Biochemist: The target is hydroxyacylglutathione hydrolase from Alphaproteobacteria: MADPLSIRAIPILNDNYAWFVHDGPTGAAAMVDPAEDAPLVAAIDAAGGRLDLILLTHHHADHVAAAAALRTRYGARIVGAAADAWRLPALDIAVHDGDTVPLGRAEARVMATPGHTTGEVSYYFPAGPALFCGDTLFSMGCGRLFEGTAADMYASLRRIAALPDETLVCCGHEYTQSNARFALHVDPDNMALRARARQVAILRGEGRPTVPVTLAEERATNPFLRAGDVATLARLRREKDGF

The starting minibinder is: MKLLRPDPQGDWRLEEHPSGKKFSLYTRTEAGRWDRIIFWSRAIAEAFLPRWRRRRRRARRRRRRRRR

Modelled complex:
Amino acid sequence: MADPLSIRAIPILNDNYAWFVHDGPTGAAAMVDPAEDAPLVAAIDAAGGRLDLILLTHHHADHVAAAAALRTRYGARIVGAAADAWRLPALDIAVHDGDTVPLGRAEARVMATPGHTTGEVSYYFPAGPALFCGDTLFSMGCGRLFEGTAADMYASLRRIAALPDETLVCCGHEYTQSNARFALHVDPDNMALRARARQVAILRGEGRPTVPVTLAEERATNPFLRAGDVATLARLRREKDGF
Amino acid sequence: MKLLRPDPQGDWRLEEHPSGKKFSLYTRTEAGRWDRIIFWSRAIAEAFLPRWRRRRRRARRRRRRRRR
Repeated sequence: MADPLSIRAIPILNDNYAWFVHDGPTGAAAMVDPAEDAPLVAAIDAAGGRLDLILLTHHHADHVAAAAALRTRYGARIVGAAADAWRLPALDIAVHDGDTVPLGRAEARVMATPGHTTGEVSYYFPAGPALFCGDTLFSMGCGRLFEGTAADMYASLRRIAALPDETLVCCGHEYTQSNARFALHVDPDNMALRARARQVAILRGEGRPTVPVTLAEERATNPFLRAGDVATLARLRREKDGF
Repeated sequence: MKLLRPDPQGDWRLEEHPSGKKFSLYTRTEAGRWDRIIFWSRAIAEAFLPRWRRRRRRARRRRRRRRR
């Protein structure tokens, strides 16, 4: 019975997700990328009123804006990339690629995943398995390259693609329907993609979240994960930016 | 996804993932948006639901009292 995490996708702001991660056996809890106070307080209190960690993927305001308030309210410790500490909220735990951070009986394994930003990290929980990947990987998409290069993003996505098939991809935004339109434009005969796009249309018509999604499904449908080299990813990213 | 339990009032739904190993409980927030909670067993998802329903009933009663 002392088994894996429960994982909650909490819609905040216009199209962001914060993620609540709860270790069932111990009651330990984490919040990923908290940027809006009231809905997150409601979710934490519904689960018992405990928050141990705040996990920040990167510095953009829509991923960090409620971190300090939640730290104060619950006594949580803020975790983020050491390389980004100068622009993140004040960190309690500064992490590097390959570090682990305990959450009750579970752990987050830190992966540096630059591309969208230079300091972006993703948090991999083997107990899910689940990946909290901020704005690096979306369902059927990837982040815009504001600071990193296509080579950075390609390498980051290759590392993500090596995780187990059943890994839940827990990303920062509800961009799936928009991403599906571009994905169908560049890969129209992909039957798995067509099926996923139909599912997404139904979910979004009902206002329901389209994530998390398995990594296996993303490997089959996401043009940025399916890109075979840096040049292909760069072309796709440029095309999507003008799409 | 297999629908296991609908809410007649439309405030939640419980679905089974294709693998049979995970379960999604969708709930409507007070702001009218949907969140989604993934649990590793149906029993755990169902144990969560009564607590959520009690909190929602209390919130609705407080709103109605303020409007009177």

Structural biologist: None of these binders has been made or assayed, so every structure and binding effect is computed.

Biochemist: Does W34N+R51L strengthen or weaken the complex?

Structural biologist: It's predicted to weaken it, so the starting design remains our template. Binder Trp34 lies against target Gly207 and Arg208 and hydrogen-bonds to the Glu206 backbone, whereas the smaller asparagine reaches only Gly207. Leucine at 51 gives up a hydrogen bond to the backbone of target Ala46. New contacts with target Glu206 and Leu203 apparently don't compensate.

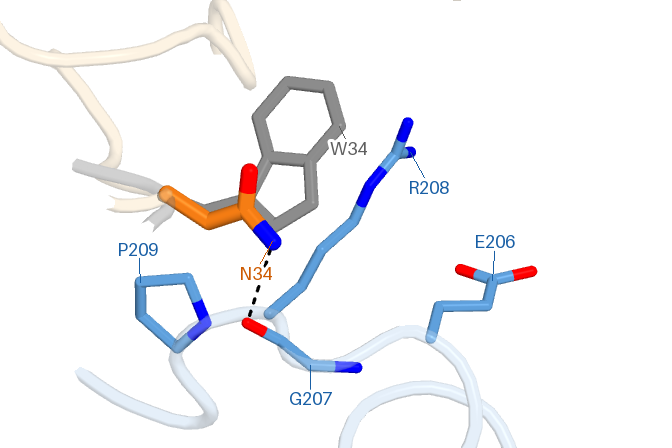
W34N near target Glu206, Gly207 and Arg208, with the old side chain gray, the new one orange and target residues blue. Only one of the repeated predictions is pictured each time, with dashes for its possible hydrogen bonds; the text goes by what most predictions agree on, which may be fewer bonds.

Biochemist: Evaluate W40L+R51W: better, worse or equivalent?

Structural biologist: Equivalent in the prediction, so neither swap stays. Binder residue 40 trades target Asp3 and Leu5 for Pro4, while Trp51 rests against target Ala46 instead of hydrogen-bonding to it. Neither original side chain looks essential.

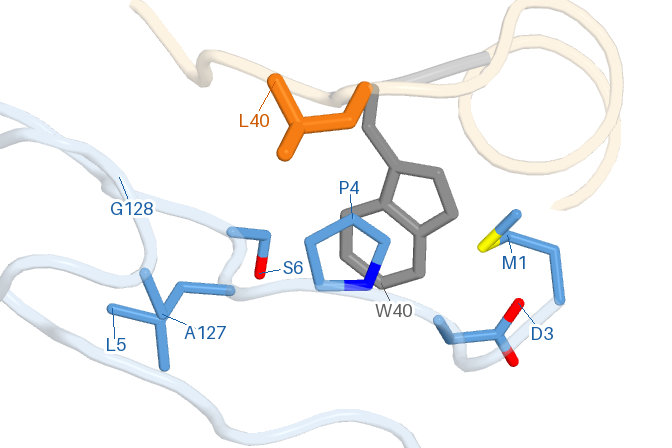
W40L beside target Asp3, Pro4 and Leu5.

Biochemist: What's the verdict on R36V+I37T?

Structural biologist: Favourable: predicted binding improves, and this becomes the template. Both sit on the binder strand that pairs with the target's. Val36 keeps the backbone hydrogen bond to target Ala9 and the contact with Pro209, but loses arginine's links to Val211 and Pro212. Thr37 still meets target Arg8. The contacts don't explain the gain, though a compact, strand-favouring valine may suit this spot.

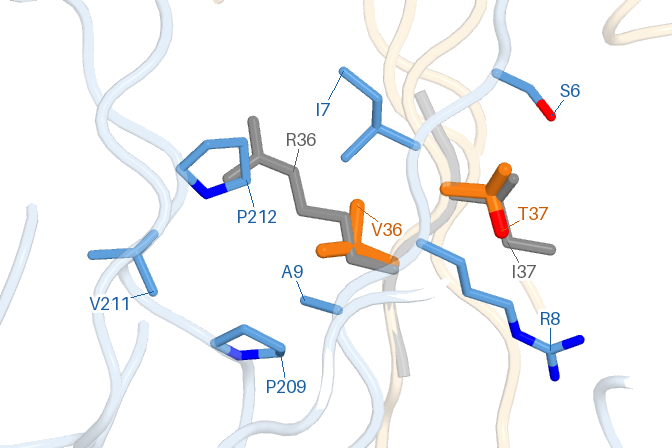
R36V+I37T with target Arg8, Ala9, Pro209 and Pro212.

Biochemist: Is Y26W+R55N bad news for binding?

Structural biologist: Yes, the model ranks it below the template. Trp26 covers target Arg208 and Pro209 as tyrosine did, and Asn55 adds a hydrogen bond to target Ala46. However, binder Arg13, Arg33 and Trp34 each lose an interaction, perhaps because the larger ring disturbs its surroundings.

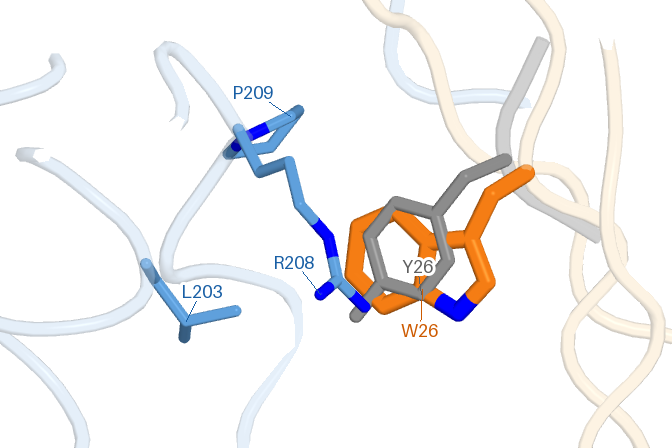
Y26W with target Leu203, Arg208 and Pro209.

Biochemist: Does H17W+W40A tighten or loosen the complex?

Structural biologist: It's expected to tighten it, and both swaps carry forward. Binder His17 had no steady contact, but tryptophan reaches target Leu168 and Thr214. In the template, Trp40 touched target Leu5, Ile7, Gly128 and Leu168, while alanine only grazes Asp3. Leu168 may be better covered from binder position 17, but I can't separate the two effects.

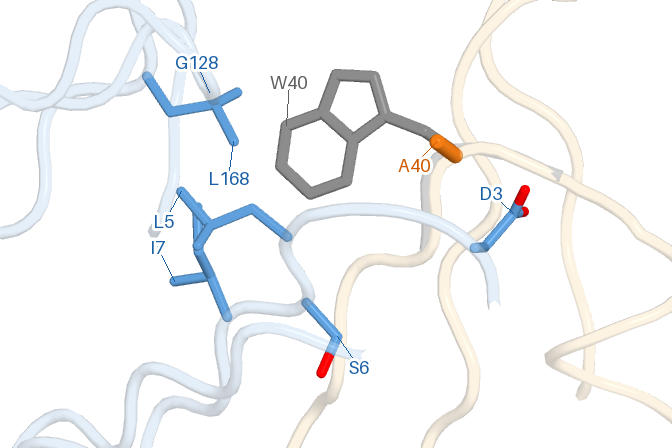
W40A with target Asp3, Leu5, Ile7, Gly128 and Leu168.

Biochemist: Is R13Q+T37V a better binder, a worse one or equivalent?

Structural biologist: Worse, as modelled, so the template stands. Binder Arg13 lies along target Arg208 despite their like charges, and glutamine nearly loses that contact. Val37 still touches target Arg8 but has no hydroxyl to offer it. Either change could be responsible.

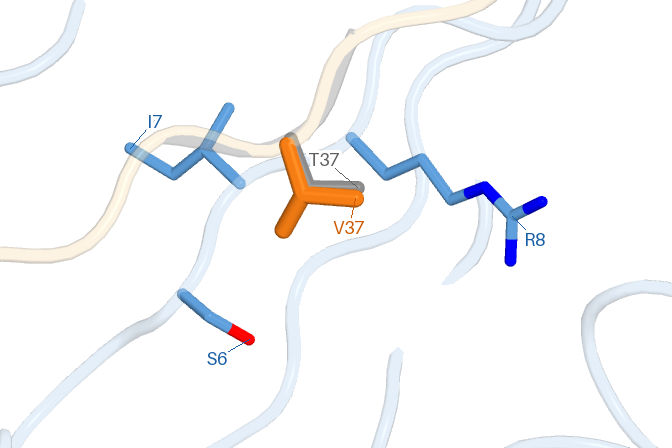
T37V beside target Ser6, Ile7 and Arg8.

Biochemist: How does D35W+R55I fare?

Structural biologist: Neutral: predicted binding is about the same, and we keep neither. Binder residue 35 exchanges its salt bridge with target Arg8 for broad contact with Arg8, Ile10, Pro11, Ala42 and Ala43. Ile55 retains target Ala46 but loses Asp45. Covering more surface doesn't automatically help.

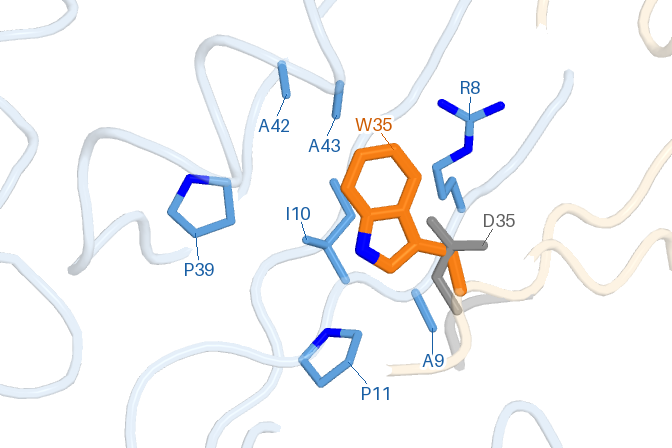
D35W with target Arg8, Ile10, Pro11, Ala42 and Ala43.

Biochemist: Is Y26I+S41N good or bad news?

Structural biologist: Bad news in the prediction, and it's dropped. Ile26 keeps target Arg208 but loses Pro209, and binder Arg13 and Trp34 lose interactions along the same target loop. Binder residue 41 has no steady contact either way, so I suspect the missing tyrosine ring.

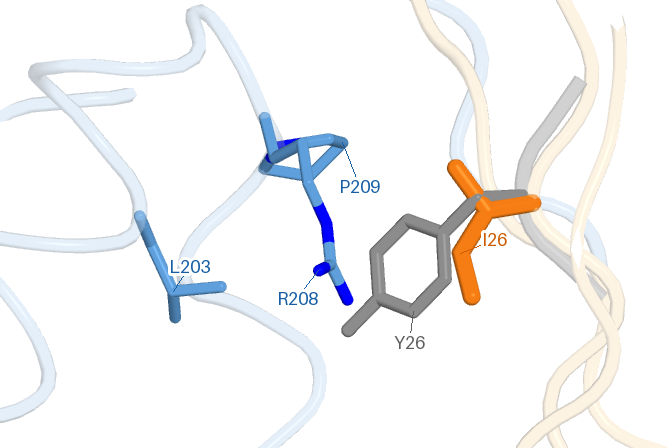
Y26I with target Leu203, Arg208 and Pro209.

Biochemist: Does R33L+R51W strengthen or weaken binding?

Structural biologist: It weakens predicted binding, leaving the template unchanged. Leu33 still meets target Pro11, but can't replace arginine's hydrogen bonds to the backbone of Leu13 and Asn14. Trp51 finds no steady partner, and binder Arg55 slips off target Ala46. The cost could come from either site.

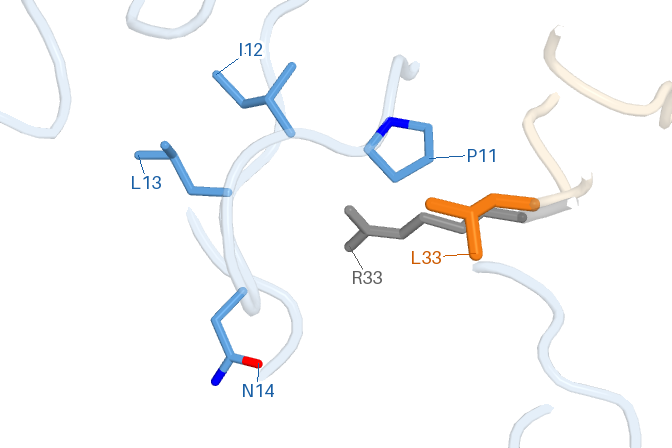
R33L with target Pro11, Leu13 and Asn14.

Biochemist: How would you rate K22I+I38T?

Structural biologist: A worse binder by computation, so it's set aside. Binder Lys22 and Ile38 both touch target Leu168, and the swaps largely remove those contacts. Thr38 keeps Pro212 and the backbone pairing with target Ile7, even adding a hydrogen bond there. That seems a poor exchange for hydrophobic cover.

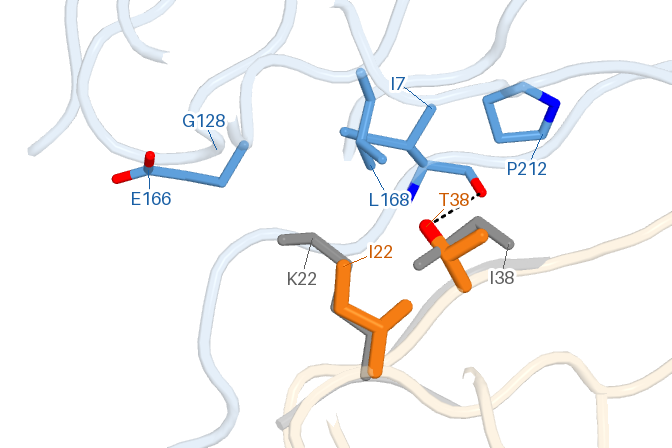
K22I+I38T with target Ile7, Leu168 and Pro212.

Biochemist: And the verdict on R13D+V36T?

Structural biologist: Unfavourable, with weaker predicted binding, so neither stays. Asp13 replaces a like-charge pairing with a salt bridge to target Arg208, and Thr36 keeps valine's contacts with target Ala9 and Pro209. The contacts alone don't explain it. Arginine's long side chain may matter more than its charge, or a hydroxyl may be unwelcome beside the proline.

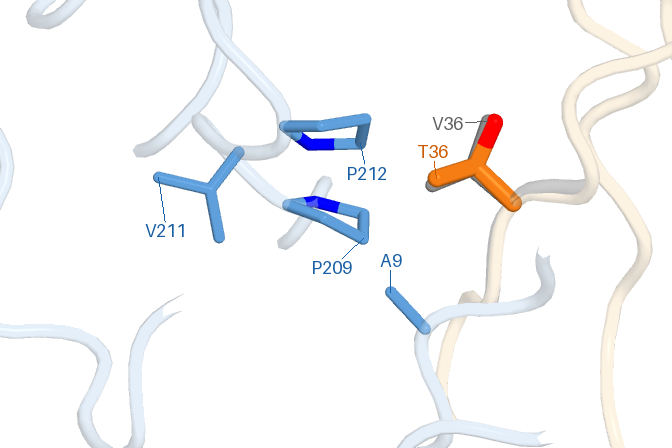
V36T with target Ala9, Pro209 and Pro212.

Biochemist: Is D35A+I44A bad news for the binder?

Structural biologist: No, it's predicted to be good news, and it's the new template. Ala35 gives up the salt bridge with target Arg8, while Ala44 keeps touching target Asp3. Elsewhere, binder Thr27 now hydrogen-bonds to Arg8, Thr29 meets target Pro11, and Ala40 makes a backbone hydrogen bond with Asp3. Smaller side chains may let the surfaces settle together.

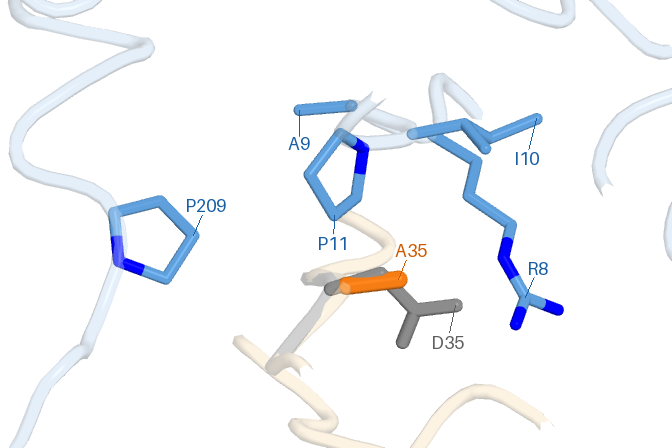
D35A with target Arg8, Ala9, Ile10 and Pro11.

Biochemist: Does Y26R+I38L make the complex stronger or weaker?

Structural biologist: Much weaker in the prediction, and it's discarded. The model can't place this binder reliably, so I can't describe new contacts. Arg26 would bring positive charge to target Arg208, and leucine would reshape the fit against target Leu168 and Pro212. Both are plausible causes.

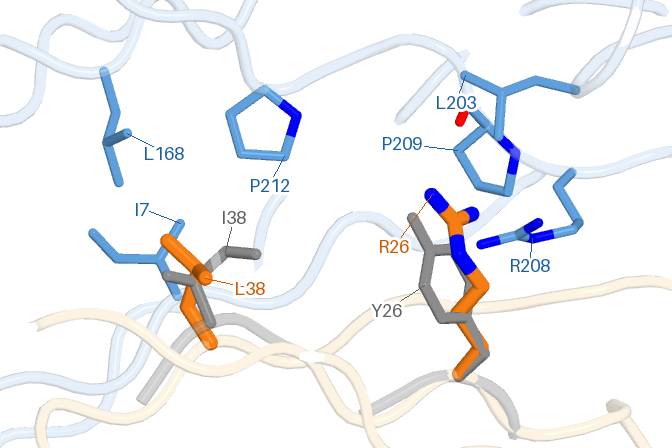
Y26R+I38L laid onto the template's pose, with target Leu168, Arg208, Pro209 and Pro212.

Biochemist: Evaluate E15A+I38M against the template.

Structural biologist: A worse binder, as computed, so we keep the template. Ala15 loses the salt bridge with target Arg208, and binder Arg13 leaves that residue to pair with target Glu206. Met38 retains isoleucine's partners, although binder Phe39 loses target Ser6. The broken bridge is a suspect, but so is methionine's flexibility.

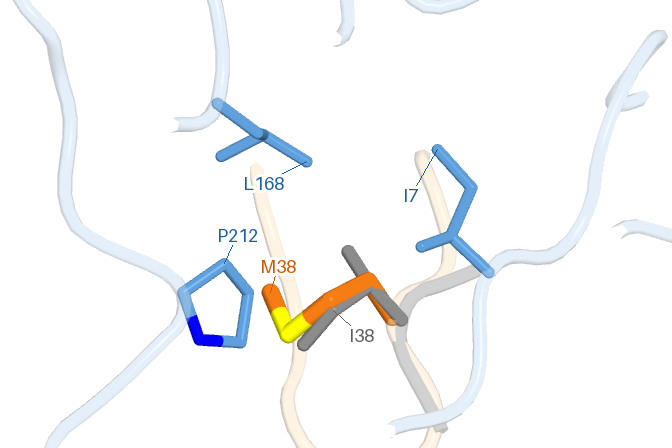
I38M with target Ile7, Leu168 and Pro212.

Biochemist: What's the verdict on P6R+F48H?

Structural biologist: Favourable in the model, and both join the template. Neither new residue has a steady target contact, and binder Phe48 only brushed target Arg8. The benefit may be indirect: binder Trp17 now reaches target Pro212 and Thr37 hydrogen-bonds to Arg8, although contacts from binder Ser41 and Arg55 disappear.

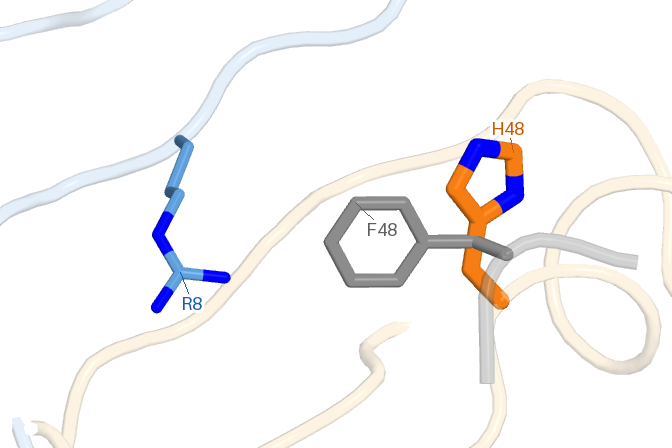
F48H near target Arg8.

Biochemist: Is R33K+V36Y bad news?

Structural biologist: Yes, predicted binding falls sharply, and it's rejected. Lys33 keeps the hydrogen bond to target Leu13 but loses Asn14. Tyr36 adds contacts with target Val211 and Pro212, yet binder Trp17 loses Pro212, and Thr27 and Thr37 both lose their hydrogen bonds to target Arg8. I infer that the bulky ring crowds the interface.

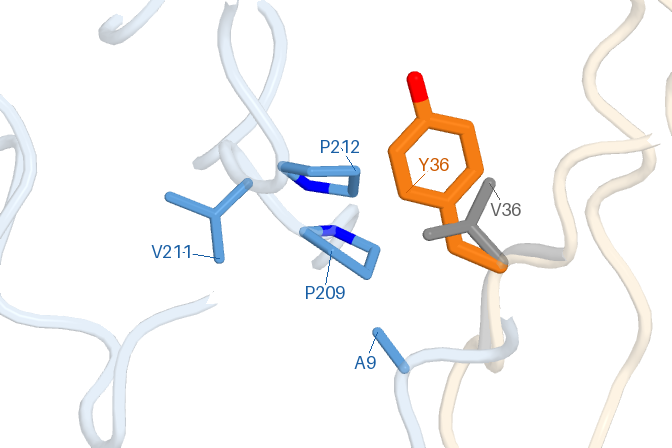
V36Y with target Ala9, Pro209, Val211 and Pro212.

Biochemist: Does R33L+A40D strengthen or weaken the complex?

Structural biologist: Neither, by the prediction, so the template holds. Leu33 again loses the hydrogen bonds to target Leu13 and Asn14. Asp40 keeps the backbone bond with target Asp3 and adds contact with Asp3 and Pro4, despite the like charge. Either the swaps offset each other, or Arg33 matters less than the earlier step with R33L suggested.

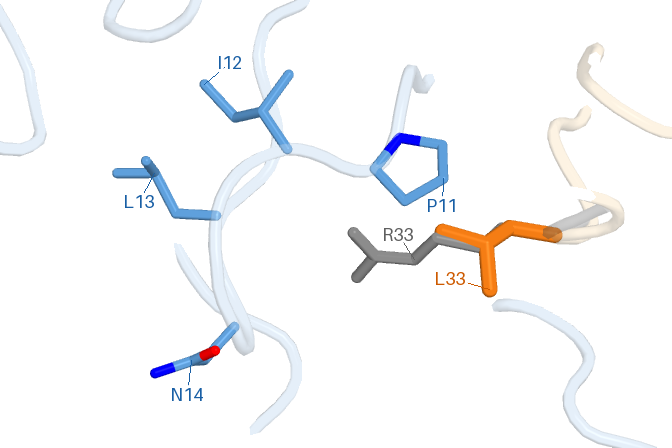
R33L beside target Pro11, Leu13 and Asn14.

Biochemist: Is I38P+A40V better, worse or equivalent?

Structural biologist: Far worse, as modelled, and it isn't kept. Pro38 still touches target Leu168 and Pro212, but proline has no amide hydrogen, and the backbone pairing with target Ile7 disappears. Val40 loses the backbone bond with target Asp3, and binder Trp17, Trp34 and Thr37 shed interactions too. Disrupted strand pairing is the likeliest cause.

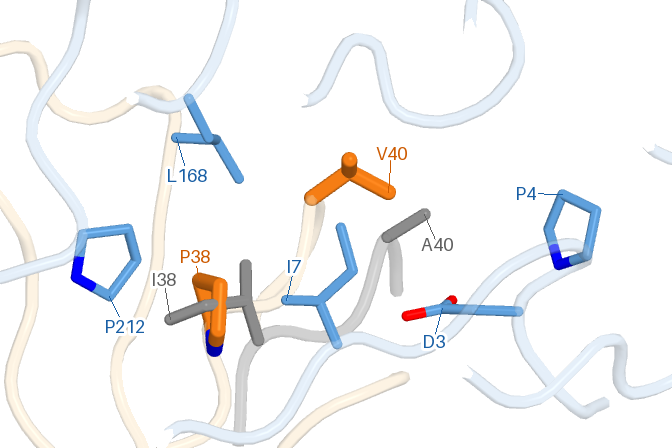
I38P+A40V with target Asp3, Ile7, Leu168 and Pro212.

Biochemist: Which design is best overall?

Structural biologist: The template carrying P6R+H17W+D35A+R36V+I37T+W40A+I44A+F48H. It's predicted to bind far better than the start, with a confidently modelled interface. Its sequence is: MKLLRRDPQGDWRLEEWPSGKKFSLYTRTEAGRWAVTIFASRAAAEAHLPRWRRRRRRARRRRRRRRR

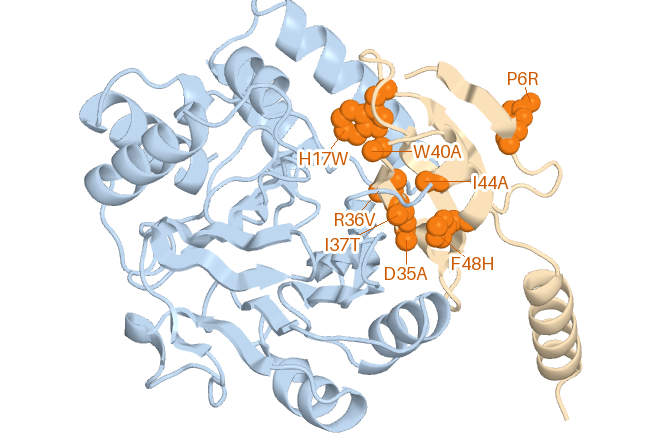
The whole final complex, with the target pale blue, the binder pale orange and side chains that differ from the start as orange spheres.

Biochemist: What does this target want from a binder?

Structural biologist: The swaps came in pairs, so individual preferences are inferences. The predictions favour a binder strand whose backbone pairs with target Ala9 and Ile7, with a compact valine at 36 and isoleucine at 38. Binder Ile38, Trp17 and Lys22 together cover target Leu168, with the first two also reaching Pro212.

Around target Arg208, they favour binder Tyr26 and Trp34 for aromatic contact, Glu15 for a salt bridge and the long Arg13 alongside. Target Arg8 suits hydroxyls from binder Thr27 and Thr37. Small residues do well at binder positions 35, 40 and 44, while Arg33 supplies hydrogen bonds of less certain value.

They disfavour proline in the paired strand, a large ring at binder position 36, and replacing Tyr26 or Ile38. An extra salt bridge or a broader contact is no guarantee of better predicted binding.